Scientist: How does the starting nanobody sit on its target, a phosphatidylglycerophosphatase from Bacillota? I need both sequences first.

Target sequence: MGQADVQQMLDMLGSRGADPEAMARLVHDLQRPYIPDLTLEEARAHLHAVLAKREVQYAVITGVTLDRMAEAGRLDEPLGSIVREDPVLYGVDKGLALSIVNAYGSIGMSNFGFLVHERPAFFSAFRTGPERVHTFLDDLMAGLVAAACARIAHRAGDVAEGEAPS

Starting binder sequence: QVQLQESGGGLVQAGGSLRLSCKASGIIVSENLMTWYRQAPGKERELVALIFIEGGTYTVDSVKGRFTISRDNVQNTVYLEMNNLKPEDTAVYYCNALDFKKRESYWGQGTQVTVSS

Backbone model:
Amino acid sequence: MGQADVQQMLDMLGSRGADPEAMARLVHDLQRPYIPDLTLEEARAHLHAVLAKREVQYAVITGVTLDRMAEAGRLDEPLGSIVREDPVLYGVDKGLALSIVNAYGSIGMSNFGFLVHERPAFFSAFRTGPERVHTFLDDLMAGLVAAACARIAHRAGDVAEGEAPS
Amino acid sequence: QVQLQESGGGLVQAGGSLRLSCKASGIIVSENLMTWYRQAPGKERELVALIFIEGGTYTVDSVKGRFTISRDNVQNTVYLEMNNLKPEDTAVYYCNALDFKKRESYWGQGTQVTVSS
């Protein structure tokens, strides 16, 4: 998967109501206290770099596809009903999002843990359009934002201290 | 030491307007992500609107076009202008400041908005 694959991921997220530009603005806001000179363009580039990783693309494709197929009634039961209803004990969506942040170490995990605490109120504001099955989408958005923030933090530390590349 | 004080709530008839204020101290509203939430009786607290540090705003679909979040950096205050109010807007409204670096979220005590039919 090359550069066209990043655009495909952006289009896939957008088709489900997840606004990639809103996610970039959130990454920018969350990282500004650490890096006052961070530009929105830089924050967007880091979010896109996260989406360029093959394992991240697989997670996005998997979660979006599961939401879409459950919504369409095309998943075998009982999985279809579980995804549509998102019962309290269903944690597979968070597990999938953790596969995104796992590539970014303890900073990514800490970012994700904090953002998931705010998830119901936070990421629902970035979805637009009609009500849909979003069992995986909101956790994927949290994972992508957490990972992009961690990527920014690692590269800022490398540049500021002259440390070896990660 | 961070304090958020909401004001401007009250009783209003459907179709009416209110302006909520959130006065902040110990934190600078132009340097932190600021959010309005609401909680109706027996329901979970839900996000209503937020303002990004650079000034862009978001509102949830249920209030889009009716509610506007803004801030006054001189007064260190965040506002929620609420127009064309509906009975389903009845809730306690809370101001929130998110300090991602400290992993902290600060809340005001809330202000009651009651919309009568």
């Amino acid at each position: 998967m090359g550069q066209a694959d990043v655009q495909q991921m952006l289009d896939m997220l957008g088709s489900r109501g997840a606004d990639p530009e809103a996610m970039a603005r959130l990454v920018h806001d969350l990282q500004r206290p650490y890096i006052p000179d961070l530009t929105l363009e830089e924050a967007r580039a880091h979010l896109h770099a996260v989406l360029a990783k093959r394992e991240v693309q697989y997670a996005v494709i998997t979660g979006v596809t599961l939401d879409r197929m459950a919504e369409a009634g095309r998943l075998d039961e009982p999985l279809g009903s579980i995804v549509r209803e998102d019962p309290v004990l269903y944690g597979v969506d968070k597990g999938l999002a953790l596969s995104i942040v796992n590539a970014y170490g303890s900073i990514g995990m800490s970012n994700f843990g904090f953002l998931v605490h705010e998830r119901p109120a936070f990421f629902s504001a970035f979805r637009t359009g009609p009500e849909r099955v979003h069992t995986f989408l909101d956790d994927l958005m949290a994972g992508l934002v957490a990972a992009a923030c961690a990527r920014i933090a690692h590269r800022a530390g490398d540049v500021a201290e002259g440390e070896a590349p990660s | 030491q961070v304090q958020l004080q909401e004001s401007g709530g009250g009783l209003v008839q459907a179709g009416g307007s209110l302006r909520l204020s959130c006065k902040a101290s110990g934190i600078i509203v132009s340097e932190n992500l600021m959010t309005w939430y609401r909680q109706a009786p027996g329901k979970e607290r839900e996000l209503v609107a937020l303002i990004f540090i650079e000034g862009g705003t978001y509102t949830v679909d249920s209030v889009k076009g009716r509610f506007t979040i803004s801030r006054d950096n001189v007064q260190n205050t965040v506002y929620l202008e609420m127009n064309n109010l509906k009975p389903e807007d009845t809730a306690v409204y809370y101001c929130n400041a998110l300090d991602f670096k400290k992993r902290e979220s600060y809340w005001g005590q809330g202000t009651q908005v009651t919309v009568s039919s």

Colleague: It covers a patch built mostly from helices. The target offers greasy side chains there, notably L30, F114, F122 and F126, with charged and polar ones such as D29, S110 and N111 around them. In the binder, L33 in CDR1 packs on F122, and L50 and F52 in CDR2 meet F126. I53 uses its backbone to hydrogen-bond D29. From CDR3, F100 sits among L30, N111, F114 and L115, while R103 hydrogen-bonds S110 and N111. All of these structures and binding effects are computed, not measured: plausible, but only predictions.

Scientist: The first design pairs Y to H at position 58 with R to L at position 103. Binder Y58 packs on target A125 and F126, and R103 holds S110 and N111. What happens?

Colleague: A large predicted loss, so the starting design remains the running best. The model no longer settles on a way for the two proteins to meet, which leaves no new contacts to read. Leucine can't hydrogen-bond through its side chain, so losing the R103 bonds may contribute, but the pair doesn't separate the two swaps.

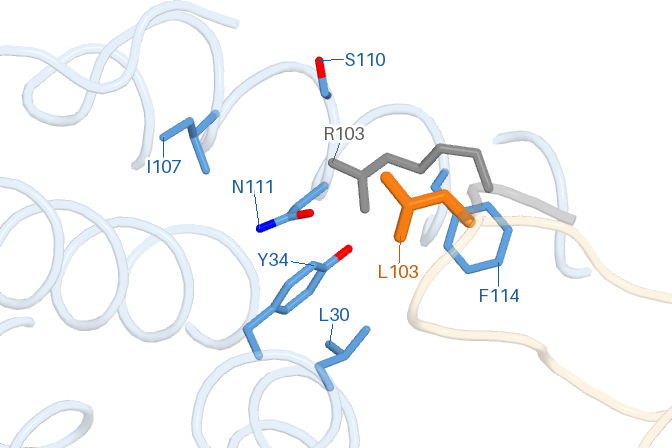
R to L at position 103, with the old side chain in gray, the new one in orange and target residues including S110, N111 and F114 in blue. Throughout, dashed lines are the polar contacts of just the one model drawn; the text counts only contacts that most of the models share.

Scientist: Next, L to F at position 33 in CDR1, with I to L at position 53 in CDR2. Does a larger ring beside target F122 help?

Colleague: The result is a plain predicted loss, and the swaps are dropped. F33 keeps F122 and adds target L26 and D29, while L53 keeps its backbone hydrogen bond to D29. Elsewhere, binder Y37 and L47 both let go of target A121. Perhaps the bulkier ring disturbs its surroundings, though the contacts alone don't settle it.

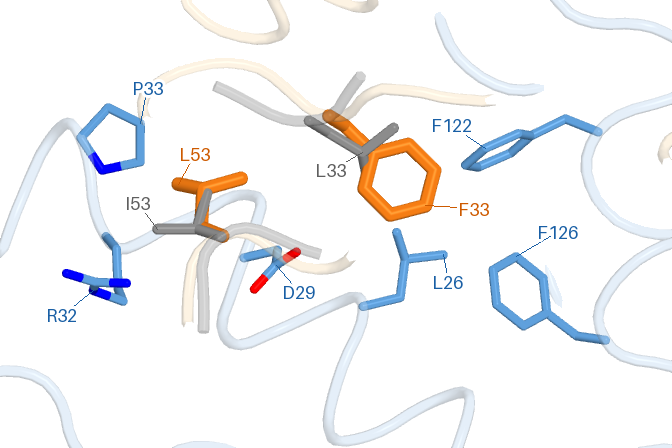
L to F at position 33 and I to L at position 53, near target L26, D29 and F122.

Scientist: Now I to M at position 53, together with K to R at position 101. That CDR3 lysine packs on target Y34.

Colleague: This one brings a plain predicted gain and becomes the running best. M53 keeps the backbone bond to D29 and also reaches target P33. R101 still packs on Y34, and its side chain now hydrogen-bonds the backbone of P33. The added contacts around P33 probably help, but the credit belongs to the pair.

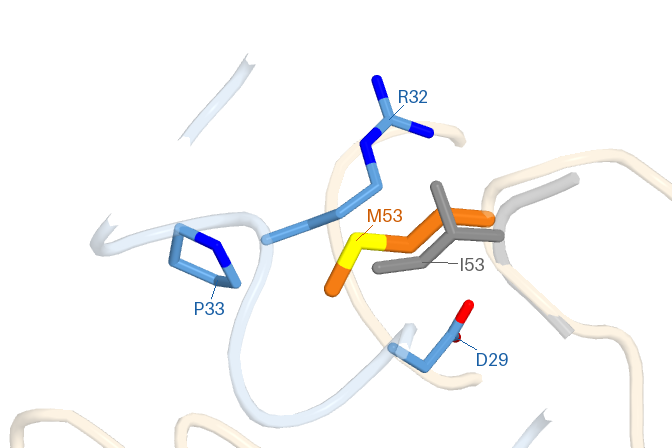
I to M at position 53, near target D29, R32 and P33.

Scientist: On that background, F to V at position 52 and L to F at position 98. F52 lies over target R25, L26 and D29, and L98 touches F114, R119 and F122. How does the design fare?

Colleague: It takes a large predicted loss, so M53 and R101 go forward without these swaps. V52 is smaller and keeps only D29. F98 trades F122 for L115. The likeliest reason is the lost surface at position 52, though the swap at 98 could share the blame.

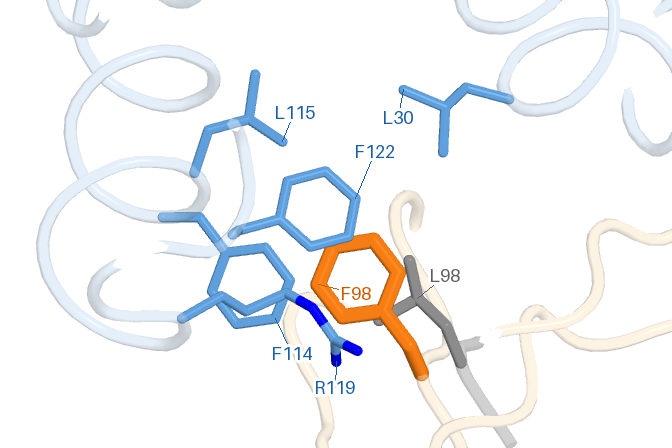
L to F at position 98, near target F114, L115, R119 and F122.

Scientist: What about L to I at position 50, in CDR2, with L to G at position 98, in CDR3?

Colleague: There's a plain predicted loss, and the running best stands. I50 keeps target F122 and F126 and even adds A125. G98, with no side chain to offer, only grazes F114 and R119. That missing greasy contact is a reasonable suspect, but the swaps aren't tested apart.

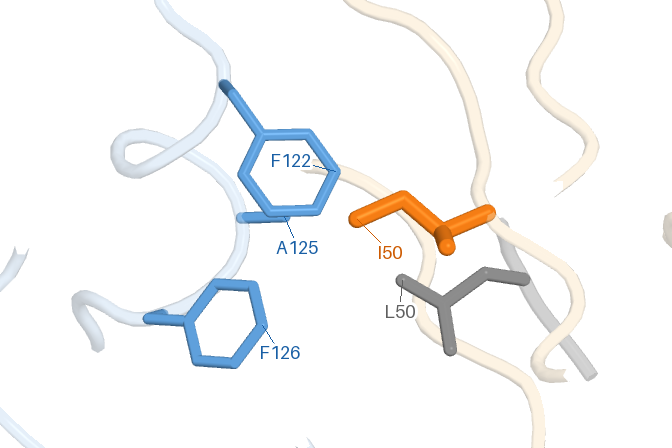
L to I at position 50, near target F122, A125 and F126.

Scientist: Then F to Y at position 100 with R to S at position 103. The first adds a hydroxyl to a ring surrounded by target L30, N111, F114 and L115. The second shortens the side chain that bonds S110 and N111.

Colleague: The predicted loss is large, and neither swap is kept. No dependable arrangement of the complex emerges, so the new contacts can't be judged. A polar hydroxyl may suit that mostly greasy pocket poorly, and serine is much shorter than arginine. Either could matter.

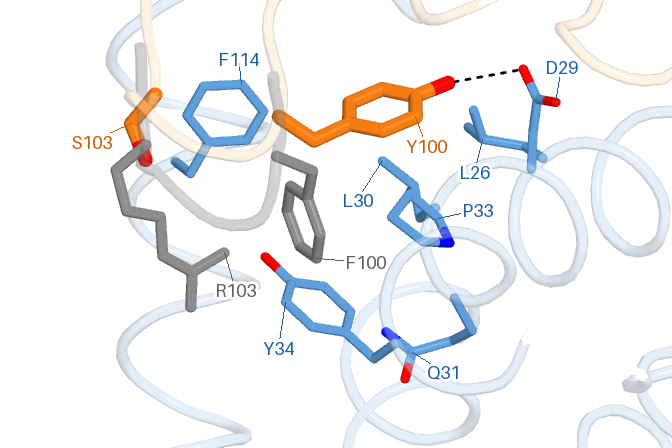
F to Y at position 100 and R to S at position 103, with target L30, Y34 and F114 among the residues drawn.

Scientist: Two neighbours in CDR2 next: F to Q at position 52 and M to H at position 53. Can polar side chains work beside target D29 and R32?

Colleague: Not according to the model, which gives a large predicted loss; F52 and M53 stay. Q52 merely brushes R25, L26 and D29. H53 picks up a hydrogen bond to R32 but gives up the backbone bond to D29 and the packing on P33. The whole binder shifts, and L50 loses both F122 and F126. Swapping a greasy ring for a polar chain at 52 probably weakens the anchoring.

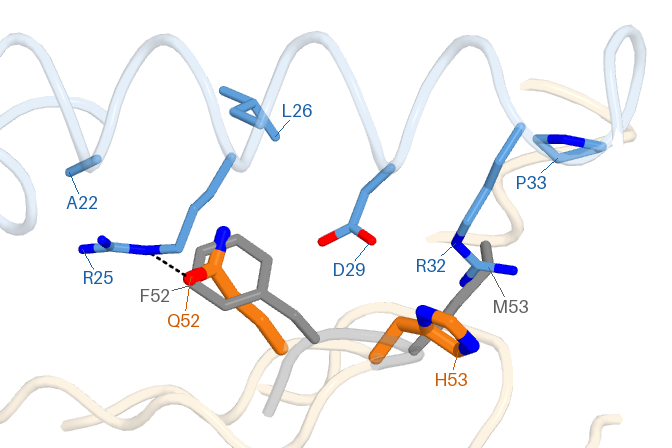
F to Q at position 52 and M to H at position 53, near target R25, L26, D29, R32 and P33.

Scientist: L to Q at position 50 and E to L at position 54 come together next. In the running best, L50 packs on target F122 and F126, while E54 packs on H28 and forms a salt bridge with R32.

Colleague: That design also shows a large predicted loss, and the running best is unchanged. The modelled complex has no reliable placement. Glutamine puts a polar group against two phenylalanines, and leucine can't pair with R32's charge. Both are plausible reasons, and nothing here ranks them.

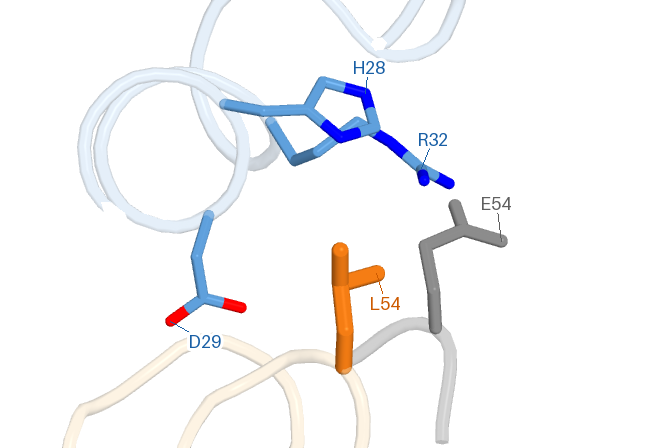
E to L at position 54, near target H28, D29 and R32.

Scientist: Consider L to H at position 33 with R to V at position 103. One makes a greasy contact with target F122 more polar, and the other makes a polar contact greasy.

Colleague: Together they bring a large predicted loss, so both original residues remain. Again the model can't place the binder with confidence. Valine has no side-chain group to replace R103's hydrogen bonds to S110 and N111, which may be part of the trouble. Histidine's share is unknown.

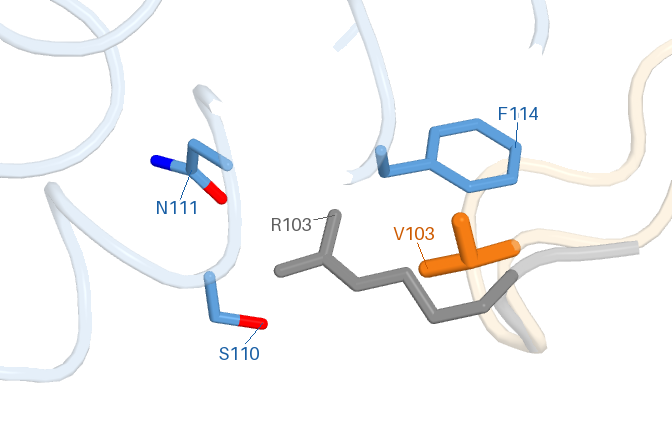
R to V at position 103, laid onto the earlier design's pose, near target S110, N111 and F114.

Scientist: In CDR3, L to P at position 98 and R to V at position 101. What becomes of the R101 contacts with target P33 and Y34?

Colleague: The design suffers a plain predicted loss and isn't carried on. V101 still packs on Y34 but loses P33, including the hydrogen bond to its backbone. P98 keeps F114 and R119 while losing F122. The thinner contact set fits the result, without showing which swap matters more.

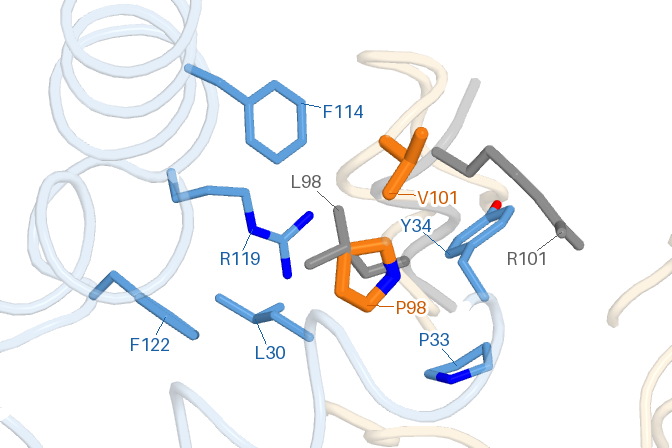
L to P at position 98 and R to V at position 101, near target P33, Y34, F114, R119 and F122.

Scientist: M to H at position 53 returns, this time beside R to N at position 103. Asparagine is polar, so could it stand in for arginine against target S110 and N111?

Colleague: The prediction is a large loss, and the running best holds. The binder's position is too uncertain to say whether N103 makes those bonds. Asparagine is shorter and uncharged, so it may not replace arginine's reach. H53 is now part of two losing pairs, which is suggestive but not proof.

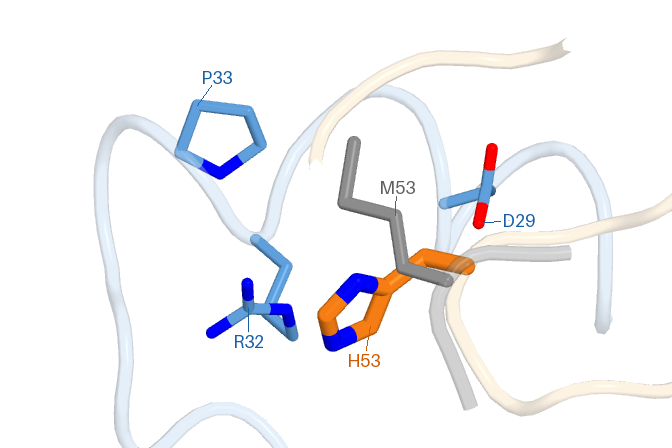
M to H at position 53, near target D29, R32 and P33.

Scientist: L to Y at position 33 joins A to E at position 97. A97, in CDR3, has no steady contact with the target, so is there room for a charge?

Colleague: The pair gives a large predicted loss and is set aside. Y33 gains target L26, L30 and D29, with a hydrogen bond to D29, but abandons F122. E97 hardly meets R119, despite the opposite charges. Nearby, binder E54 ends up close to D29, two negative charges together. That repulsion, or the lost F122 contact, may outweigh the new bond.

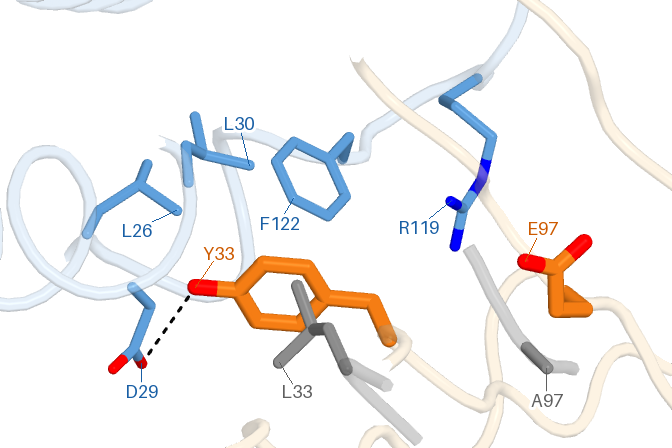
L to Y at position 33 and A to E at position 97, near target L26, D29, L30, R119 and F122.

Scientist: Two conservative-looking swaps: E to D at position 54 and R to Q at position 103. Do the charge at 54 and the hydrogen bonds at 103 survive?

Colleague: Both survive, yet the design has a plain predicted loss and the swaps go no further. Q103 keeps S110, N111 and F114. D54 moves its salt bridge from target R32 to R25 and drops H28, while L50 loses F122. Aspartate's shorter chain might explain the change at 54, but the contacts don't fully account for the loss.

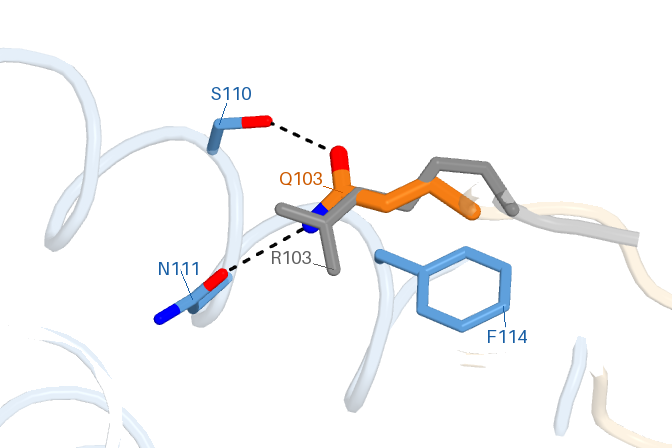
R to Q at position 103, near target S110, N111 and F114.

Scientist: Now aromatics at two greasy positions: L to Y at position 33 and L to W at position 50. Both leucines pack on target F122, and L50 also meets F126.

Colleague: Here the predicted loss is large, so the two leucines stay. The model finds no trustworthy fit for the complex. Both new side chains are much bulkier than leucine, so crowding is a fair guess, though there are no contacts to confirm it.

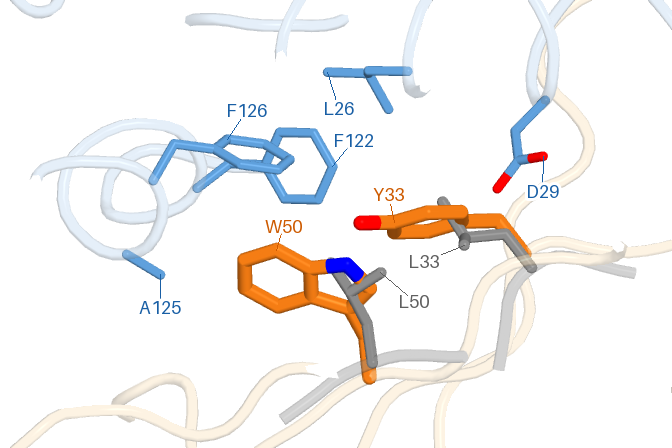
L to Y at position 33 and L to W at position 50, near target L26, D29, F122, A125 and F126.

Scientist: M to F at position 53 comes with G to N at position 56, also in CDR2. G56 only skims target R25.

Colleague: A large predicted loss follows, and M53 and G56 are retained. F53 keeps the backbone bond to D29 and packs on R32 and P33, but no longer packs on D29 itself. N56 touches R25 as lightly as glycine did. Perhaps a rigid ring suits position 53 less well than flexible methionine, but the contacts don't explain so large a drop.

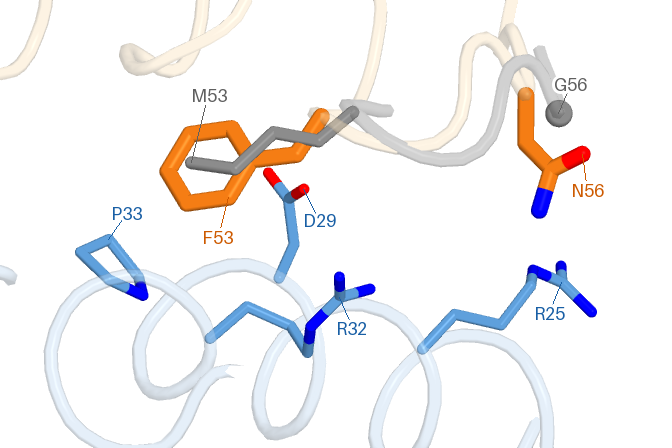
M to F at position 53 and G to N at position 56, near target R25, D29, R32 and P33.

Scientist: Position 56 changes again, G to S, with Y to I at position 58. Y58 packs on target A22, A125 and F126 and hydrogen-bonds the backbone of A125. Can isoleucine make up for that?

Colleague: The pair delivers a large predicted gain and is the new running best. I58 gives up the hydrogen bond and A22 but keeps A125 and F126. S56 still just grazes R25. A compact, greasy side chain probably suits that greasy spot, though S56 can't be ruled out as a contributor.

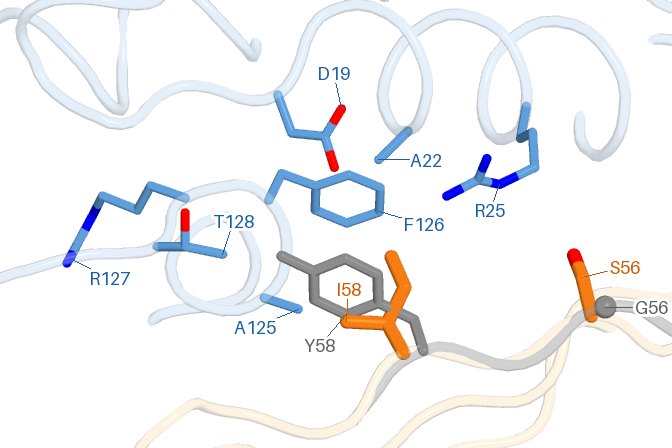
Y to I at position 58 and G to S at position 56, near target A22, R25, A125 and F126.

Scientist: With S56 and I58 in place, R to H at position 103 and S to N at position 105. S105, at the end of CDR3, hydrogen-bonds target R119.

Colleague: Binding is predicted to stay about level, so the running best keeps R103 and S105. H103 retains the hydrogen bonds to S110 and N111 but loses its packing on N111. N105 keeps R119, adds a hydrogen bond to the backbone of E118 and packs on F114. Small gains and losses may cancel out.

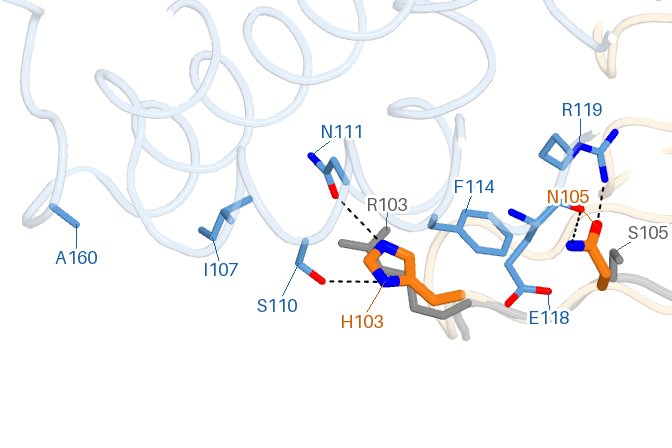
R to H at position 103 and S to N at position 105, near target S110, N111, F114, E118 and R119.

Scientist: N to V at position 32 in CDR1 and L to M at position 98 in CDR3. N32 has no steady target contact, and L98 packs on F114 and R119. Is there anything to gain?

Colleague: Yes, a plain predicted gain, and both swaps join the running best. M98 keeps the same two target residues, and V32 still touches nothing steadily. Elsewhere, E54's backbone now hydrogen-bonds D29, and S105 packs on F114. Methionine's flexible, greasy chain may settle well at 98, but the contacts don't show which swap brings the gain.

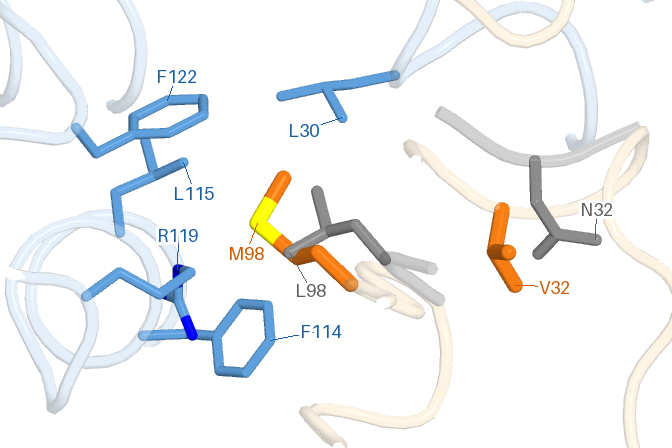
L to M at position 98 and N to V at position 32, near target L30, F114, L115, R119 and F122.

Scientist: So which design finishes ahead?

Colleague: This last one, with V32, M53, S56, I58, M98 and R101. It shows a large predicted gain over the start, and its modelled interface is confident.

Final binder sequence: QVQLQESGGGLVQAGGSLRLSCKASGIIVSEVLMTWYRQAPGKERELVALIFMEGSTITVDSVKGRFTISRDNVQNTVYLEMNNLKPEDTAVYYCNAMDFRKRESYWGQGTQVTVSS

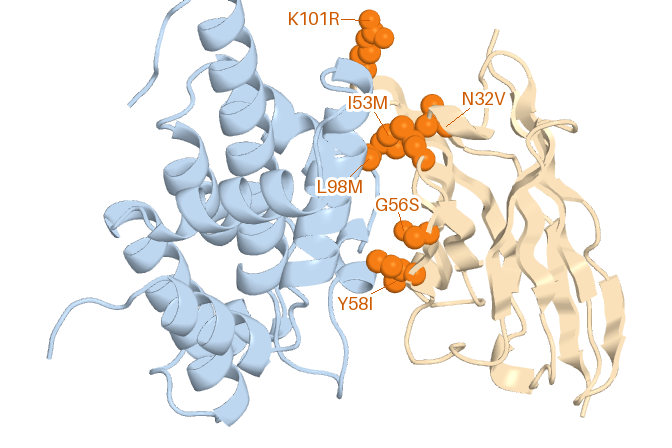
The whole final complex, with the target in pale blue, the binder in pale orange and the side chains that differ from the start as orange spheres.

Scientist: What does this target want from a binder?

Colleague: The predictions favor greasy side chains of the right size against its greasy patch. At 33 and 50, keep leucine for F122 and F126; every polar or aromatic replacement there falls in a losing pair, as does isoleucine at 50. Keep phenylalanine at 52 and 100, since the smaller or more polar versions all sit in losing designs. Isoleucine at 58 looks better than tyrosine, and methionine suits 53 and 98; avoid glycine, proline or phenylalanine at 98.

Around that core, charge and hydrogen bonding matter. Glutamate at 54 and arginine at 101 are the safer choices near D29, R32, P33 and Y34. At 103, arginine bonds S110 and N111. Histidine appears tolerable there, while leucine, valine, serine, asparagine and glutamine all appear in losing pairs. Because every design here changes two positions at once, these are leanings, and single swaps would be needed to test each one.